Client: This site on a Clostridium transcriptional regulator mixes greasy side chains with charged ones, across helices and loops. How should a minibinder meet both?

The target sequence is: MPEVLFNKNDYKMLESLIERECNAPAASLTIKQLMRITEMSLSKIRSVKDNFILMNFIAEGSKDGNSKTYYITQQGVEHFKLVFGFDDKKINEMIDNFKKAYGEEE

The starting binder is: QLSEAEILQIEYKIAQILLRFLISFMRENGDDDDSEETRKIVRELIPLVTRFMIRILRQLRKLKKEDGFDFEIIVN

Co-folded model of the target and the binder:
């Protein structure tokens, strides 16, 4: 049976990062925090995390002690908006803030 | 014979299939020395195909907003 690229539960990781405004290296979450929020198993969340890093939807942030952390990128926020068809003020503001923080044109 | 929206939906499905194949390749060939050169190429290709997929999604959303065209974006 062919493996599905992502399902609705996988996008809970992106949703969690958006809701908590984890969009910079200093504003990021550990795997344990993401497991708690998304209720995914360790195996599942590691797989989703690895795939989202490859696609540049999330990136590694500042370490929290010895634990790696992750935050959502501009590409991740835009993908989430496009997949679910959100025209949400919070999401649009986050995209605009990315554009301001990383240059005049993107 | 096919509309612009139907062509975009086909392209979206092709991009998803390609991404699934490329991501599966990276998982199955982790630290294998025989595949190192291929893995470097695939690691560079995944972001490019992802950007292409996102561009298709933008176009599909634009058609829905402007023309009221109803379409399905596959999220499983």
């Amino acid at each position: 049976m062919p493996e599905v690229l992502f399902n609705k539960n996988d996008y809970k990781m992106l949703e969690s990062l958006i809701e908590r405004e984890c969009n910079a290296p200093a504003a990021s979450l550990t795997i344990k925090q993401l497991m708690r929020i998304t209720e995914m198993s360790l195996s599942k969340i590691r797989s989703v995390k690895d795939n989202f890093i490859l696609m540049n939807f999330i990136a590694e942030g500042s370490k929290d002690g010895n634990s790696k952390t992750y935050y959502i990128t501009q590409q991740g926020v835009e993908h989430f908006k496009l997949v679910f068809g959100f025209d949400d003020k919070k999401i649009n503001e986050m995209i605009d803030n990315f554009k301001k923080a990383y240059g005049e044109e993107e | 014979q096919l509309s612009e929206a139907e062509i975009l939906q086909i392209e979206y499905k092709i991009a998803q299939i390609l991404l699934r194949f490329l991501i599966s390749f990276m998982r199955e060939n982790g630290d294998d020395d025989d595949s190192e050169e291929t893995r470097k190429i695939v690691r560079e290709l995944i972001p490019l195909v992802t950007r292409f997929m996102i561009r298709i999604l933008r176009q599909l959303r634009k058609l829905k907003k402007e023309d009221g065209f109803d379409f399905e974006i596959i999220v499983n």

Consultant: We can follow changes to the binder, comparing each variant with the best design so far. Every structure and effect here is a computer prediction, unconfirmed by experiment.

Client: Take I23V and I54K. Binder I23, in helix 1, packs against target N51 and M55, and I54, in helix 2, against target Q75 and H79.

Consultant: Predicted affinity is much higher, and both changes carry forward. V23 meets target N51 and L54, while K54 forms a salt bridge with target E78. Lysine plausibly suits that acidic neighbor better, though valine may contribute too.

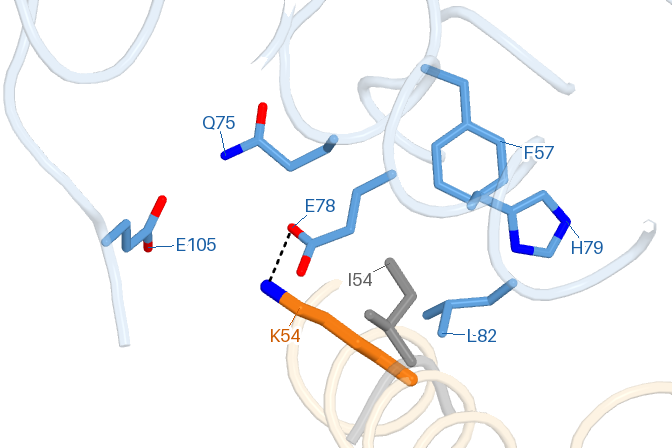
I54K near target Q75, E78 and H79, with the old side chain gray, the new one orange and target residues blue. Dashes in these pictures mark polar contacts in a single prediction; the text follows the consensus of the predictions, so the two can differ.

Client: What about A5G, I17S and N76Q? A5 has no stable contact, I17 grazes target E3, and loop residue N76 brushes target V4 and N7.

Consultant: This variant ranks higher and becomes the best design so far. G5 and S17 resemble their predecessors in contacts, Q76 brushes target N7 and K8, and binder Q16 gains packing on target L5. These small shifts do not clearly explain the gain.

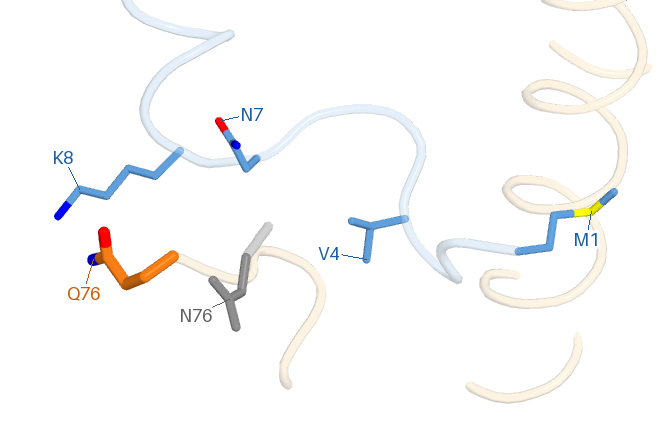
N76Q beside target V4, N7 and K8.

Client: And K54N, R58K and Q76N? K54 pairs with target E78, R58 in helix 2 rests on target L82, and Q76 has those light contacts.

Consultant: It underperforms in silico and is dropped. N54 hydrogen-bonds to target H79, K58 pairs with target E106, and N76 has no lasting partner. The new bonds may not repay losing the E78 bridge and a backbone bond from binder V75 to target K8.

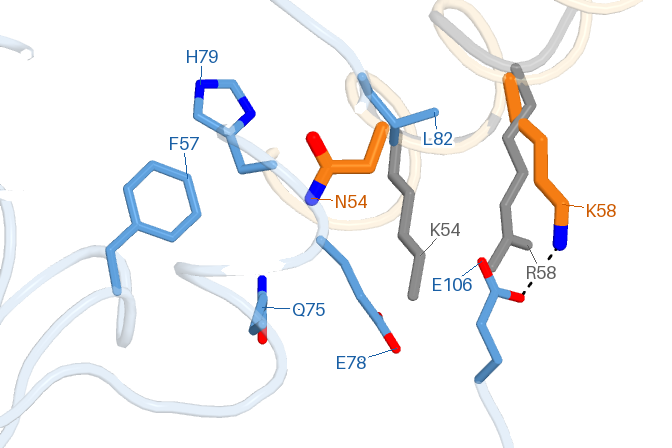
K54N and R58K near target E78, H79, L82 and E106.

Client: How do I46N and L57T fare? Both lie in helix 2, I46 against target L54 and M55, and L57 against target L82.

Consultant: They are predicted to be very damaging, with no reliable bound arrangement. Smaller, more polar side chains probably cover these greasy patches poorly.

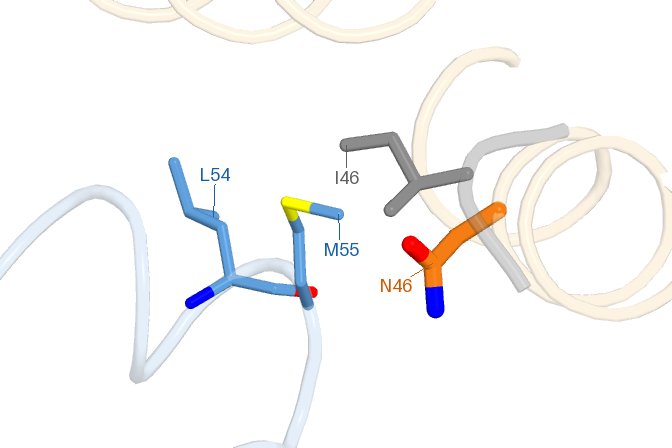
I46N by target L54 and M55, overlaid on the earlier pose.

Client: Consider R20I, R61V and I73V. R20, in helix 1, touches target P2 and L5. R61, in helix 2, hydrogen-bonds to the backbone of target L82 and V83. Loop residue I73 contacts V83.

Consultant: The variant ranks far lower. I20 and V73 keep their packing, but V61 only skims target L82. Valine's side chain cannot donate hydrogen bonds, which may account for part of the loss.

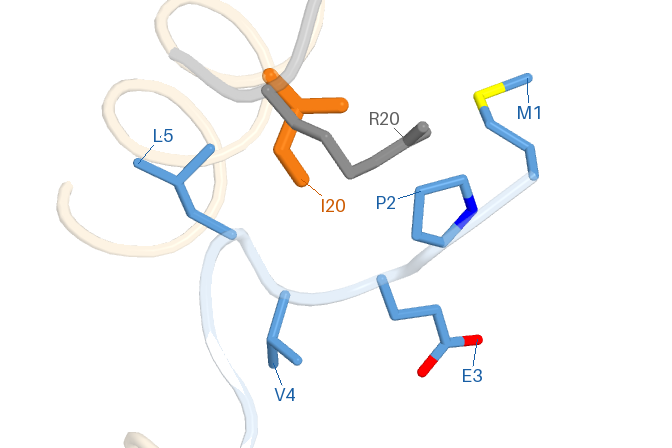
R20I beside target P2, V4 and L5.

Client: Suppose we combine L57R, R61E and V75R. L57 and R61 both meet target L82, while loop residue V75 touches target V4 and bonds backbone to backbone with target K8.

Consultant: Predicted affinity is far lower, and the complex has no trustworthy placement. Charge against L82, an acid facing backbone carbonyls, and arginine near K8 are all plausible liabilities.

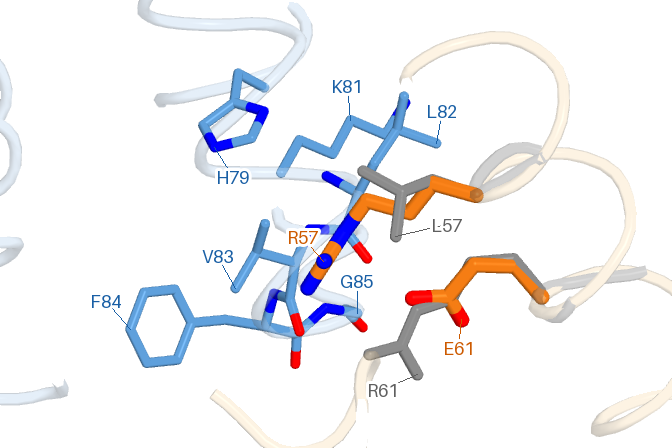
R61E and L57R near target L82 and V83, overlaid on the earlier pose.

Client: What of Y12F, R61H and I74L? Y12, in helix 1, grazes target H79 and V83, R61 has its backbone bonds, and loop residue I74 contacts target K8, V83 and F84.

Consultant: This set underperforms badly in silico. F12 has no steady partner, H61 keeps only the L82 bond, and L74 adds target F6 and Y11. Binder Q16 loses its hold on target V4 and L5, so the extra packing may come at a cost elsewhere.

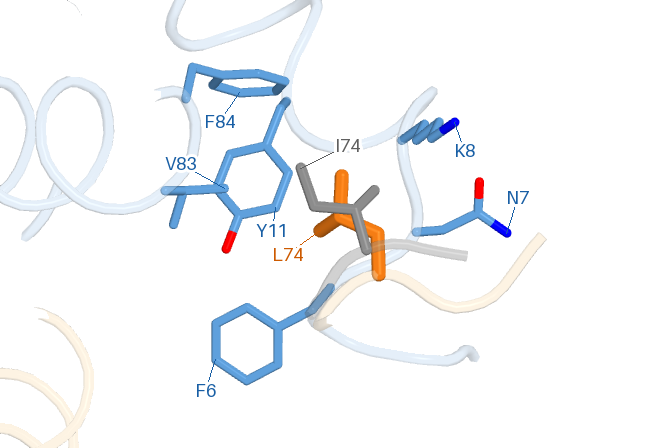
I74L among target F6, K8, Y11, V83 and F84.

Client: Take L57M, I73M and V75I. The existing residues pack on target L82, V83 and V4, respectively.

Consultant: The variant ranks much lower, without a dependable docking. All three remain hydrophobic, so shape may matter, but no single change can be blamed.

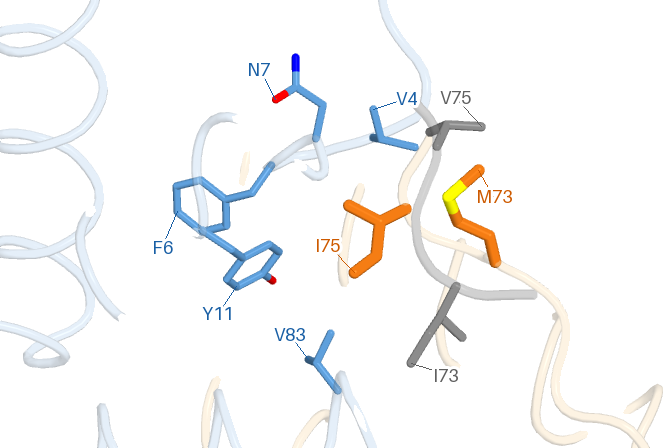
V75I and I73M near target V4, Y11 and V83, overlaid on the earlier pose.

Client: And Q16E, L19K and V75T? In helix 1, Q16 packs on target V4 and bonds to the backbone of target L5, while L19 contacts target L5 and M55. V75 lies against V4.

Consultant: These are predicted to be severely damaging, leaving the binding mode uncertain. Glutamate loses glutamine's hydrogen-bond donor, and lysine puts charge between greasy residues. Either could be costly.

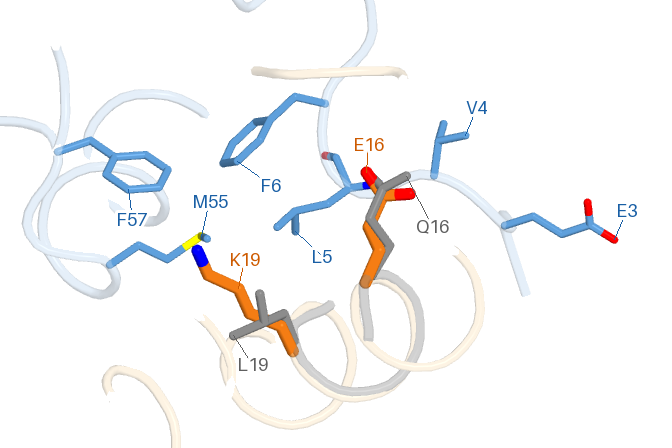
Q16E and L19K near target V4, L5 and M55, overlaid on the earlier pose.

Client: How about R20E and K54H? R20 rests on target P2 and L5, and K54 pairs with target E78.

Consultant: The pair is predicted to be tolerated, ranking about level, and is not adopted. E20 bonds to the backbone of target L5 as binder Q16 lets go. H54 bonds to target H79, while binder R58 takes over the E78 bridge. Those handovers may explain the tie.

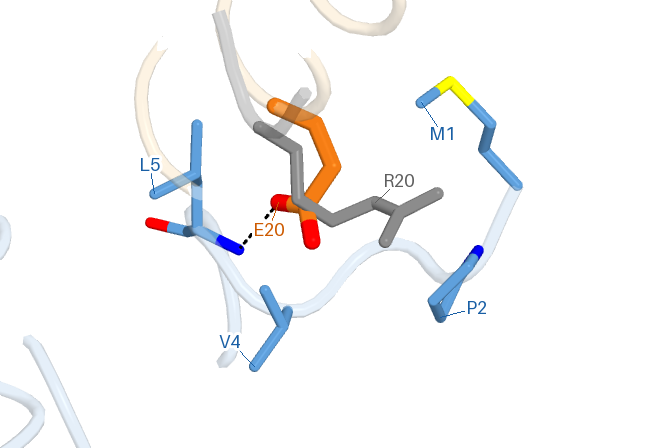
R20E beside target P2, V4 and L5.

Client: Consider R20K, L57K and I74F. R20 touches target P2 and L5, L57 target L82, and I74 target K8, V83 and F84.

Consultant: Predicted affinity is much lower, and no convincing complex emerges. Replacing L57 is again a suspect, though the bulkier F74 could also crowd its neighbors.

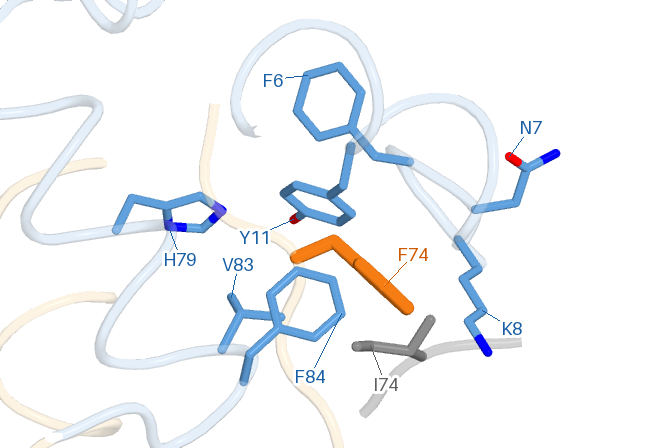
I74F near target K8, V83 and F84, overlaid on the earlier pose.

Client: What happens with Q16S, L19A and I73G? Q16 holds target V4 and L5, L19 contacts target L5 and M55, and I73 touches target V83.

Consultant: This variant outperforms the best design so far in silico and replaces it. S16 keeps the L5 backbone bond, A19 retains M55, and G73 has no stable contact. Binder K13, S17 and V23 gain target V4, P2 and L5, respectively. Smaller side chains may let the target's N-terminal segment settle closer to helix 1.

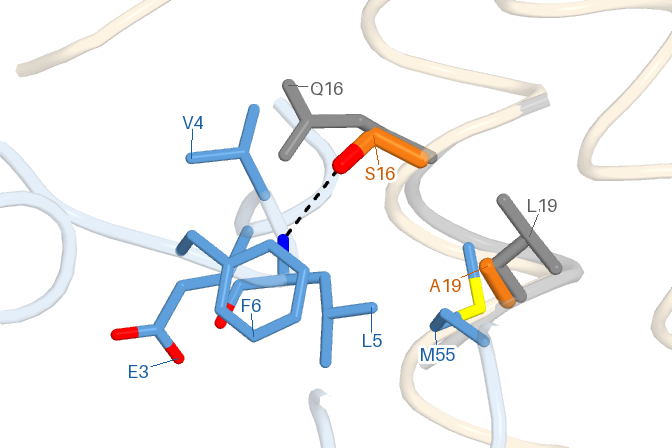
Q16S and L19A beside target V4, L5 and M55.

Client: And L57K, R61S and F71W? L57 packs on target L82 and V83, R61 bonds to their backbone, and loop residue F71 grazes both.

Consultant: It ranks far lower, with the binder's position unresolved. All three changes surround one patch, where the lysine's charge is a likely problem.

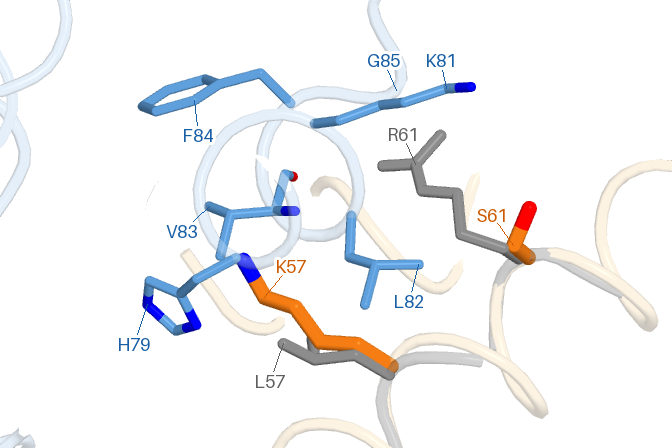
R61S and L57K near target L82 and V83, overlaid on the earlier pose.

Client: Take Y12M and R61Y. Y12 lightly touches target Y11, H79 and V83, while R61 meets target L82, V83 and G85.

Consultant: The pair is predicted to be highly damaging, and no credible bound structure results. A rigid ring may fit poorly at 61, but Y12's faint contacts explain little.

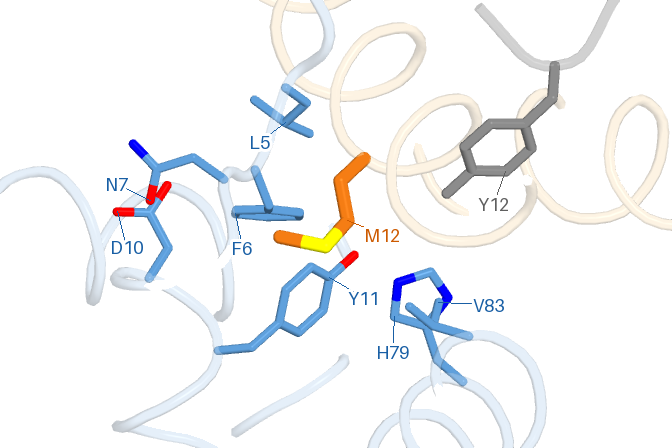
Y12M near target Y11, H79 and V83, overlaid on the earlier pose.

Client: What about S35L, R61N and V75I? Loop residue S35 has no steady partner, R61 has its backbone bonds, and V75 contacts target K8 and Y11.

Consultant: Predicted affinity is higher, and all three carry forward. L35 remains unengaged, N61 keeps the L82 bond, and I75 adds target F84. Binder R51 gains a salt bridge with target E106, and binder K64 and Q76 bond to the backbone of target G85 and K8, respectively. These additions may explain the gain. V75I also appeared in a much lower-ranked variant, so context seems to matter.

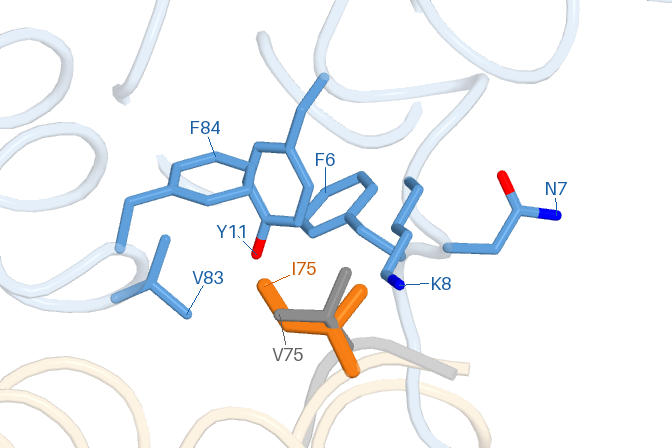
V75I beside target K8, Y11 and F84.

Client: Consider N61G, I74A and Q76A. N61 bonds to target L82, I74 packs on target V83, and Q76 pairs backbones with target K8.

Consultant: The variant ranks lower. None of the three keeps a stable contact, and the new R51 and K64 interactions vanish. Alanine can still make backbone bonds, so the loop has probably shifted.

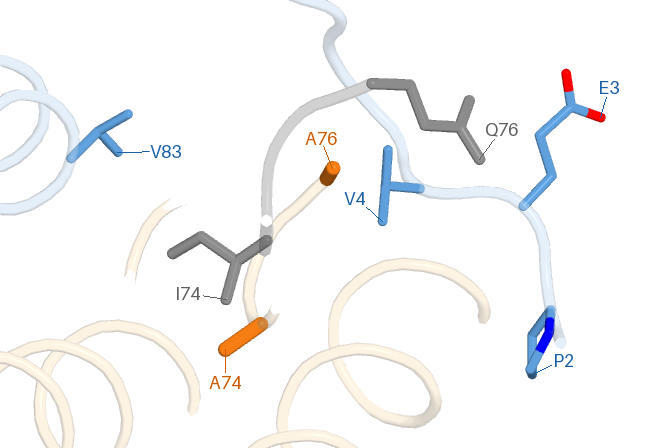
Q76A and I74A near target V4 and V83.

Client: How do Y12R and S17D fare? Y12 brushes target Y11, H79 and V83, and S17, in helix 1, brushes target P2 and E3.

Consultant: They underperform heavily in silico, with no reliable placement. D17 might repel E3, and Y12 might support the binder's own fold, though the contacts establish neither.

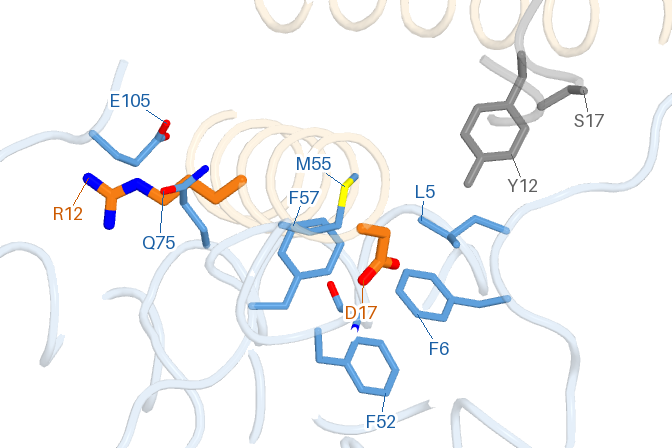
Y12R and S17D with target L5, F6 and M55, overlaid on the earlier pose.

Client: And Y12L, L57I and R58K? Y12 has those light contacts, L57 covers target L82 and V83, and R58 leans on L82.

Consultant: Predicted affinity is far lower, and the docking is uncertain. Isoleucine branches nearer the backbone than leucine and may suit this helix less, but losing Y12 is also suspect.

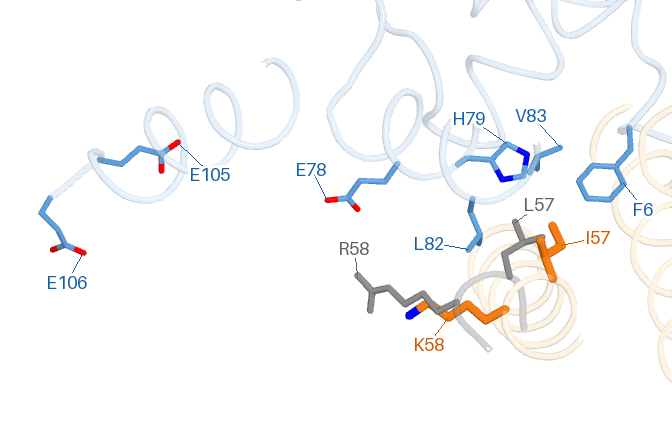
L57I and R58K near target E78, L82 and V83.

Client: What of S16Q, M26Q and R27K, all in helix 1? S16 holds target V4 and L5, M26 contacts target L54, and R27 lies against target S47, D50 and L54.

Consultant: This variant ranks lower. Q16 and Q26 keep those partners, and K27 hydrogen-bonds to target S47 and N51. However, binder K13 loses target M1 and V4, and binder V23 loses L5, perhaps because the longer Q16 holds that segment away.

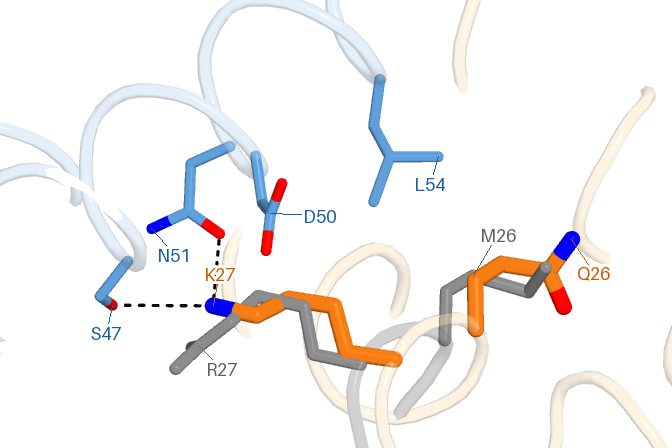
R27K and M26Q beside target S47, D50, N51 and L54.

Client: Which design is best overall, and what does this target want?

Consultant: The variant that introduced S35L, R61N and V75I is best. It also carries A5G, Q16S, I17S, L19A, I23V, I54K, I73G and N76Q, and ranks far above the start, with a confidently predicted interface.

Its sequence is: QLSEGEILQIEYKIASSLARFLVSFMRENGDDDDLEETRKIVRELIPLVTRFMKRILRQLNKLKKEDGFDFEGIIQ

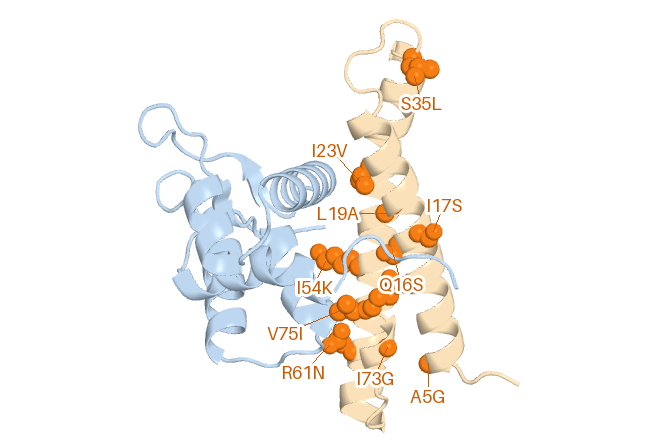
The final complex, with the target pale blue, the binder pale orange and side chains that differ from the start as orange spheres.

Consultant: The predictions favor hydrophobic cover for target L54 and M55, supplied by binder A19, V23, M26, I46 and M53, with compact residues at 16 and 19 beside the target's N-terminal segment. They favor leucine at binder 57 against target L82 and V83, and isoleucines at 74 and 75 against target V83, Y11 and F84.

Around these patches, they favor positive partners for target E78, E105 and E106, supplied by binder K54 and R51, although histidine at 54 was tolerated in one combination. Binder S16, N61, K64 and Q76 bond to the target's backbone. Such a bond alone seems insufficient at 61, since a much lower-ranked histidine variant kept it.

The predictions argue against putting charge or polar groups on the greasy patches, stripping 61, 74 and 76 together, and replacing L57 or Y12. Every variant altering either of those two ranks far lower, though changes always came in groups, so each residue's role remains an inference.